# Mutating a minibinder against a tail assembly chaperone

Target, tail assembly chaperone: MRLDDIPDPDEGEEIKVEHDGIEVFITSTLSSAYNDYLSLANRRVAKGLINIETAEGNGQINREGAAHLVRRWNLDDELTIEGAVSLFRKVPELLKKVQIEASAAAVSLGKQSDNSNDTPKPTTDSPNE

Starting binder: SFVDRYIELAKEIKETGDEIERANALFNLPGALKSARSEKEYDKAEEIIDLMKELLDILKAQQ

All structures and binding outcomes here are computational predictions, and none has been measured.

## Trial 1

The starting binder is the first reference. F27→Y alters a residue in its second helix that packs against target Y34, N62, G65, A66, L69 and Q99. If this mutation were made, binding would probably be severely compromised. No reliable complex emerges, perhaps because this snug, partly nonpolar pocket cannot accommodate an added hydroxyl. The reference keeps F27.

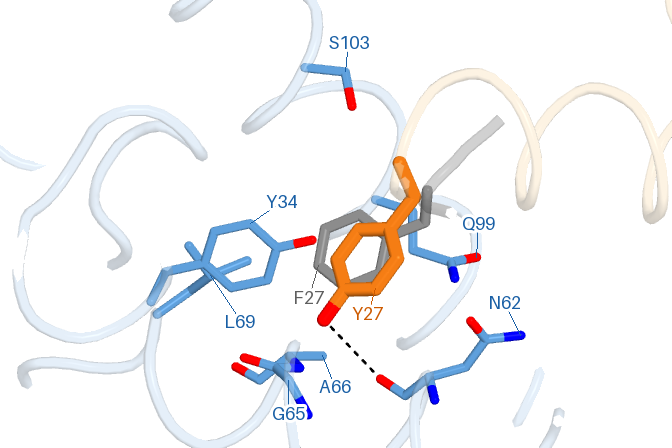
F27→Y beside target Y34, N62, A66, L69 and Q99, with the old side chain gray, the new one orange and target residues blue. In every panel, a dashed line is a polar contact in that particular model; a bond that most other predictions lack is treated as absent in the text.

## Trial 2

E19→S and S38→E both lie in helix 2. Binder E19 forms a salt bridge with target K96 but sits near the like charge of target E93, while S38 makes no lasting contact. Given both mutations, the model expects improved binding. S19 hydrogen-bonds to K96, and E38 stays off the target. Serine may help by keeping a polar link while removing the repulsion, although neither mutation is tested alone. The pair enters the reference.

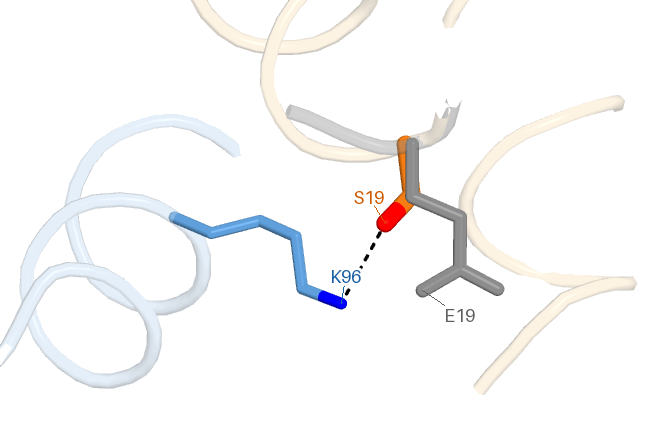
E19→S beside target K96.

## Trial 3

L9→M changes a helix 1 residue resting on target loop residues I52 and E53. With this mutation, the binder is predicted to hold the target more firmly. Methionine touches the same two residues, so the contacts do not explain the gain, though its flexible, unbranched chain may fit the loop better. M9 is carried forward.

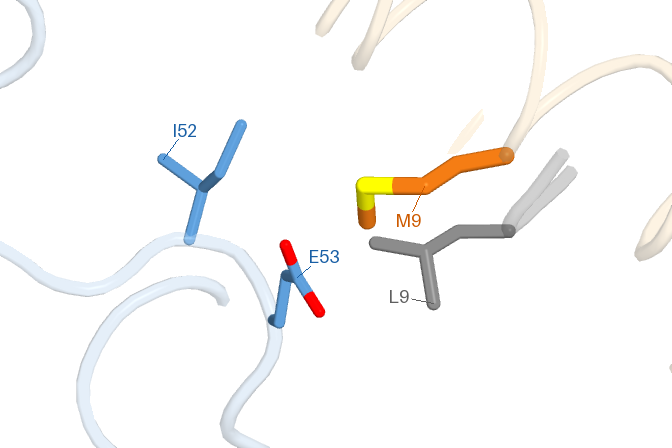
L9→M beside target I52 and E53.

## Trial 4

L26→V shortens the binder residue lying against target S103, and F27→Y again alters its neighbor in the pocket around target Y34 and L69. The predicted effect on binding is strongly detrimental. The binder has no dependable placement on the target. Tyrosine alone does the same in trial 1, so little can be learned about valine. Neither is kept.

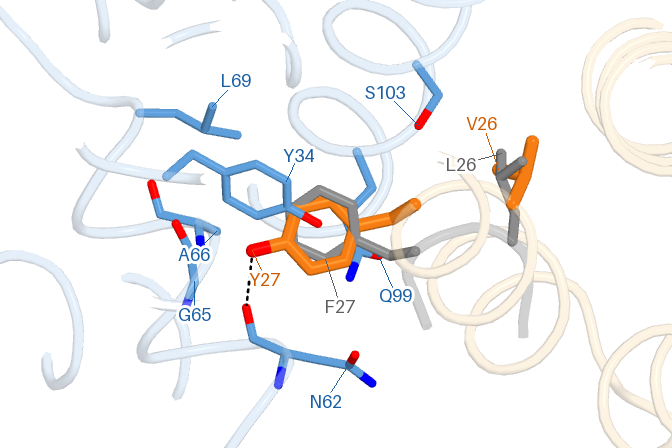
F27→Y and L26→V near target Y34, L69, Q99 and S103.

## Trial 5

P30→S replaces a helix 2 proline that grazes target T29, Y34 and L38, while E38→S restores the binder's original serine away from the interface. Under these mutations, predicted affinity holds steady. S30 only brushes target Y34, L38 and S103. Binder K34 gains contact with target N35, while binder L56 and K60 lose target S103 and I100, respectively. Serine seems too small to add much packing, and the reference stands.

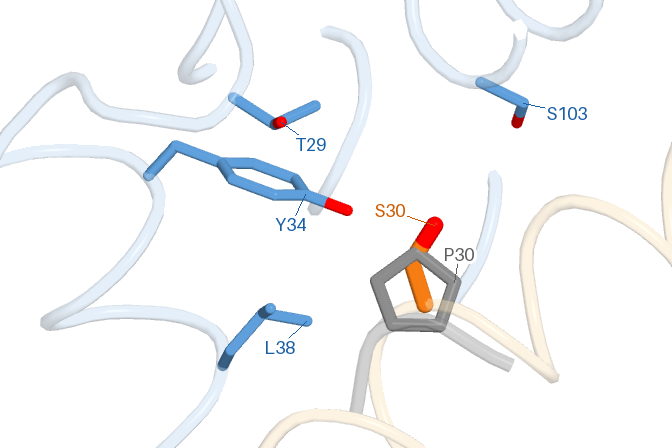
P30→S beside target T29, Y34, L38 and S103.

## Trial 6

Y6→F removes the hydroxyl from a helix 1 residue touching target I52, and F27→M puts a flexible chain in the pocket around target Y34 and L69. The pair is a large predicted loss for binding. No credible complex is obtained. Removing the well-surrounded ring at position 27 is the likelier cause, but the two effects cannot be separated. Both are dropped.

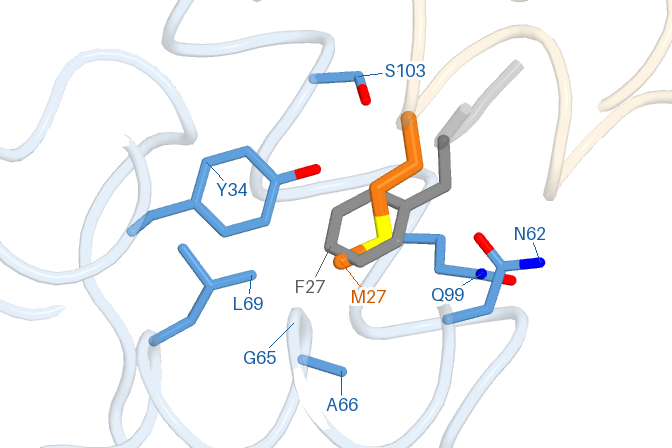
F27→M among target Y34, N62, A66, L69 and Q99.

## Trial 7

G31→V adds a side chain in helix 2 where the binder's backbone hydrogen-bonds to target N42. If it were made, binding would probably be much weaker. Valine packs against target L38 and N42, but the backbone bond disappears, as do the bond from binder N28 to target N58 and the contact of binder L56 with target S103. Glycine likely permits a close approach that a branched residue obstructs, and it stays.

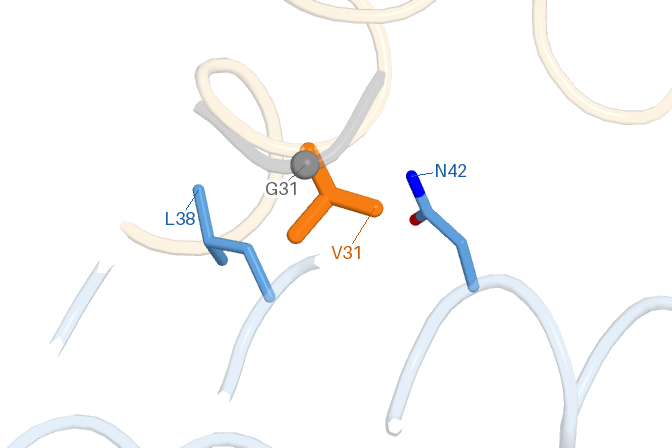
G31→V beside target L38 and N42.

## Trial 8

N24→D places a charge on a helix 2 residue that packs against target N62 and hydrogen-bonds to target Q99. Given this mutation, the model expects essentially unaltered binding. Aspartate retains both interactions, probably because it has nearly the same shape and can still accept a hydrogen bond. The reference keeps N24.

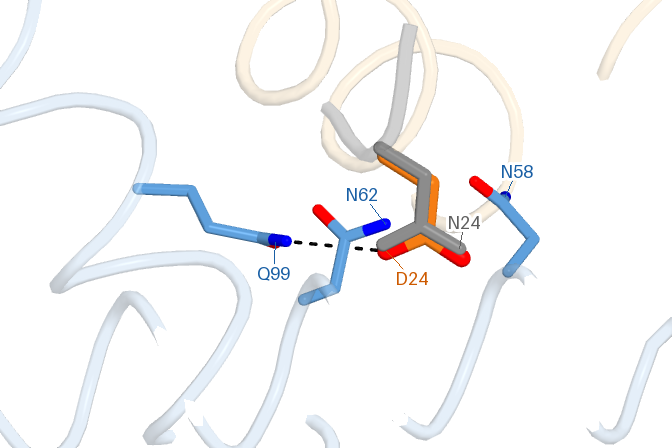
N24→D beside target N58, N62 and Q99.

## Trial 9

Y6→Q replaces the binder's aromatic ring against target I52 with a polar amide. With this mutation, the modelled binder holds the target far less firmly. Glutamine scarcely reaches I52, and a new hydrogen bond from binder S35 to target N42 does not compensate. The exposed isoleucine probably needs a nonpolar partner. Y6 is retained.

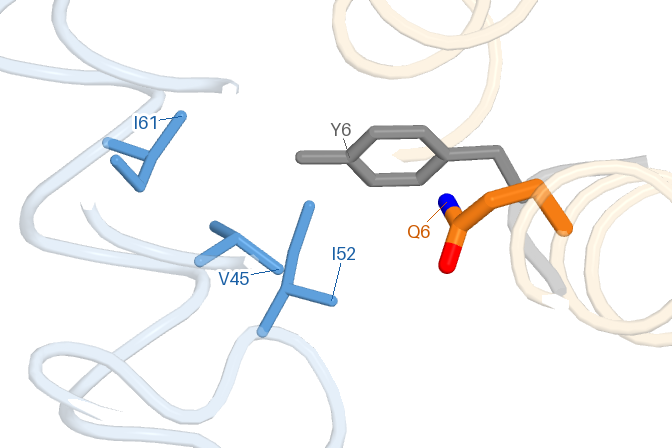
Y6→Q near target V45, I52 and I61.

## Trial 10

Y6→M changes the same partner of target I52, while K60→W enlarges a helix 3 residue resting on target I100. Their computed effect on binding is strongly detrimental. M6 still packs against I52, and W60 reaches target I100 and A104, but binder L56 loses target S103. Tryptophan may displace helix 3, or methionine may be a poor substitute for the ring. The trial cannot tell which, and neither is kept.

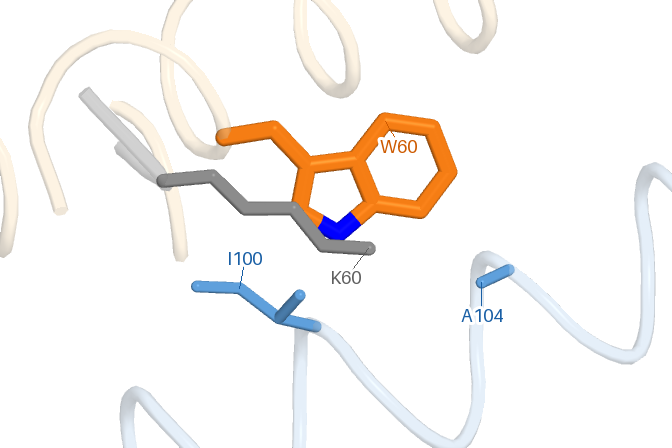
K60→W beside target I100 and A104.

## Trial 11

N24→S shortens the binder residue touching target N62 and Q99, and E41→D alters a binder loop residue with no persistent target contact. Under these mutations, predicted affinity goes down. S24 hydrogen-bonds to N62 but no longer to Q99. Binder A23, K53 and L56 also lose target Q99, V107 and I100, respectively. Serine may lack the reach that asparagine and aspartate share, though the loop mutation could contribute. The reference is unchanged.

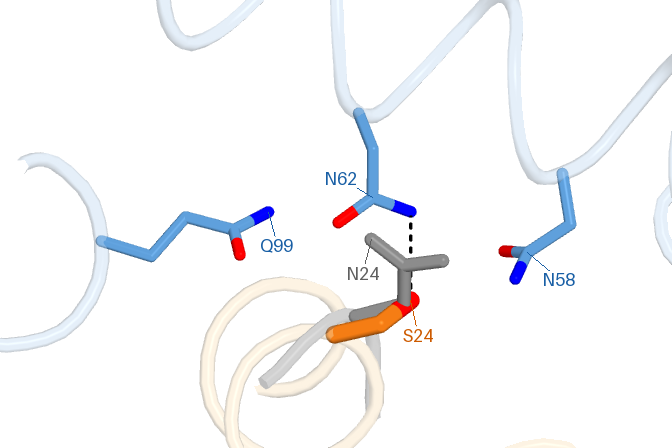
N24→S beside target N58, N62 and Q99.

## Trial 12

R5→Y removes a helix 1 salt bridge to target E53, and Y6→V shrinks the adjacent binder residue on target I52. The pair is predicted to be binding-neutral. V6 hardly meets I52, but Y5 packs against I52 and E53, and binder F2 also reaches I52. Binder K60 gains a salt bridge to target E101, while binder N24 loses target N62. Neighboring rings may supply the cover that position 6 gives up, which would explain the contrast with Y6→Q. The pair is not adopted.

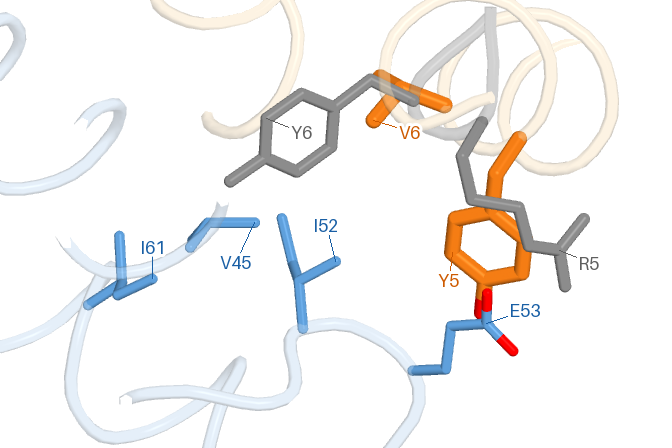
R5→Y and Y6→V near target V45, I52, E53 and I61.

## Trial 13

M9→K puts a charge on the binder residue lying against target I52 and E53, while K44→L changes a helix 3 residue with no regular target contact. If both were made, binding would probably be compromised. K9 forms a salt bridge with E53 but gives up the packing on I52. Binder K34 gains a hydrogen bond to target S39, and L44 stays clear of the target. Nonpolar contact may matter more here than an exposed ion pair, although L44 could share the blame. Both are discarded.

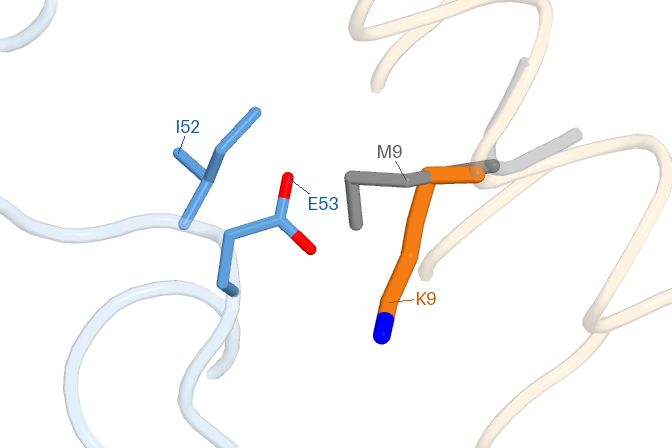
M9→K beside target I52 and E53.

## Trial 14

L26→F enlarges the helix 2 residue that rests on target S103. Given this mutation, the model expects greatly diminished binding. It finds no convincing docked arrangement, which suggests that the space against this target helix is too tight for a rigid ring. L26 remains.

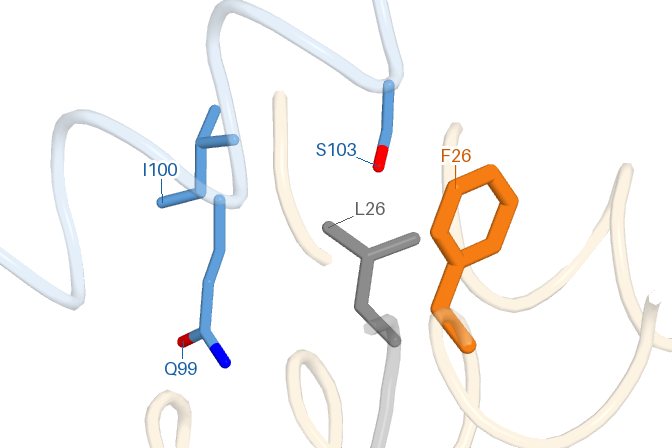
L26→F near target Q99, I100 and S103.

## Trial 15

F27→L puts a smaller hydrophobic residue in the pocket around target Y34, A66 and L69. With it, the binder is predicted to hold the target much less firmly. Again the complex cannot be modelled with confidence. Taken with tyrosine and methionine, this suggests that the pocket needs both the shape and the nonpolar character of phenylalanine. F27 stays.

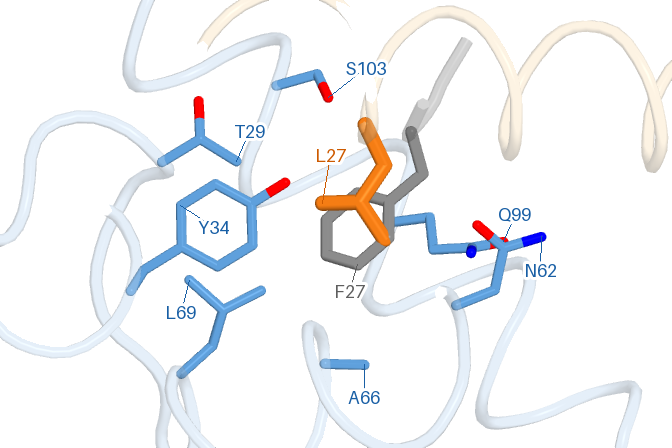
F27→L among target T29, Y34, A66, L69 and Q99.

## Trial 16

P30→H replaces the binder proline that lightly touches target T29, Y34 and L38. The predicted effect on binding is favorable. Histidine packs against target T29, Y34 and S103 and hydrogen-bonds to S103, although binder F27 loses target N62 and G65. Since serine brings no gain in trial 5, the benefit likely comes from a polar ring that spans the gap, beyond simply removing proline. H30 joins the reference.

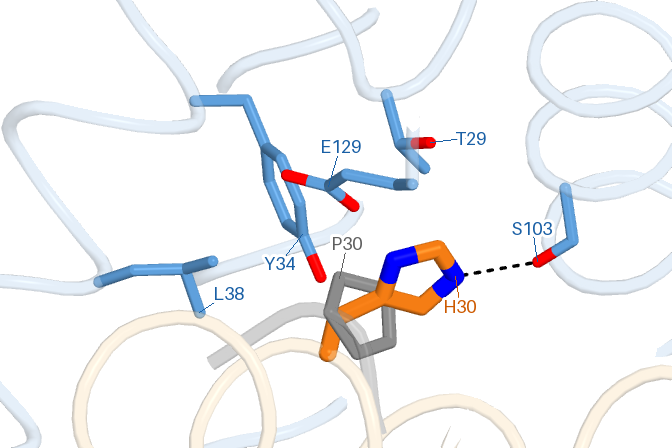
P30→H beside target T29, Y34, L38 and S103.

## Trial 17

K34→Y changes a helix 2 residue lying along target L38 and S39. Under this mutation, computed affinity stays about level. Tyrosine keeps both contacts and adds target N35. The site appears open enough to accept either long side chain without rewarding the extra contact. The reference keeps K34.

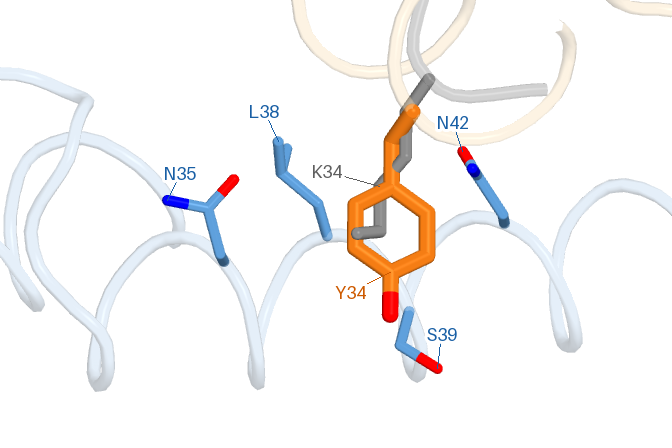
K34→Y beside target N35, L38, S39 and N42.

## Trial 18

S19→W replaces the binder serine that touches and hydrogen-bonds to target K96. This mutation is a major predicted loss for binding. Tryptophan packs against target K96 and I100 but forfeits the hydrogen bond. Binder F27 regains target N62 and G65 while losing T29, hinting that the bulky ring shifts helix 2. S19 is retained.

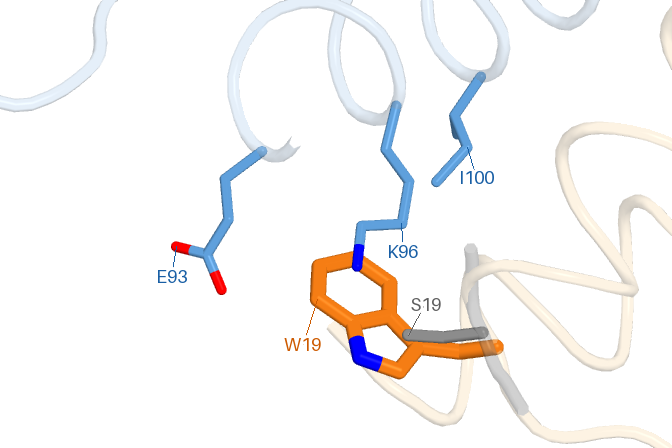
S19→W near target E93, K96 and I100.

## The final design

The best design is the reference from trial 16, carrying L9→M, E19→S, P30→H and S38→E. Its interface is modelled with confidence, and it is predicted to bind far better than the starting binder.

Final binder: SFVDRYIEMAKEIKETGDSIERANALFNLHGALKSAREEKEYDKAEEIIDLMKELLDILKAQQ

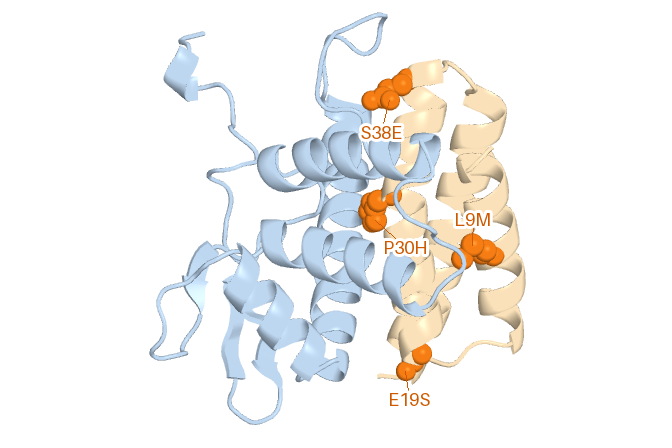
The final complex, with the target pale blue, the binder pale orange and side chains that differ from the start as orange spheres.

## What this target wants

The predictions favor an interface centered on binder helix 2, with phenylalanine at 27 in the pocket around target Y34, A66 and L69. Nearby, they favor leucine at 26, glycine at 31 against target N42, and histidine at 30 reaching target S103. Position 24 accepts asparagine or aspartate for bonding to target Q99, and a small polar residue suits position 19 beside target K96. Position 34 takes lysine or tyrosine.

On the flanks, the predictions favor nonpolar cover for target I52, supplied by binder Y6 and M9. Binder L56, L59 and K60 rest on target I100, though their individual contributions remain untested.

The changes to avoid are replacing F27, adding bulky side chains at 19, 26 or 31, and giving up packing on target I52 for polarity or charge. Added contacts alone do not guarantee better predicted binding, especially when they cost a hydrogen bond.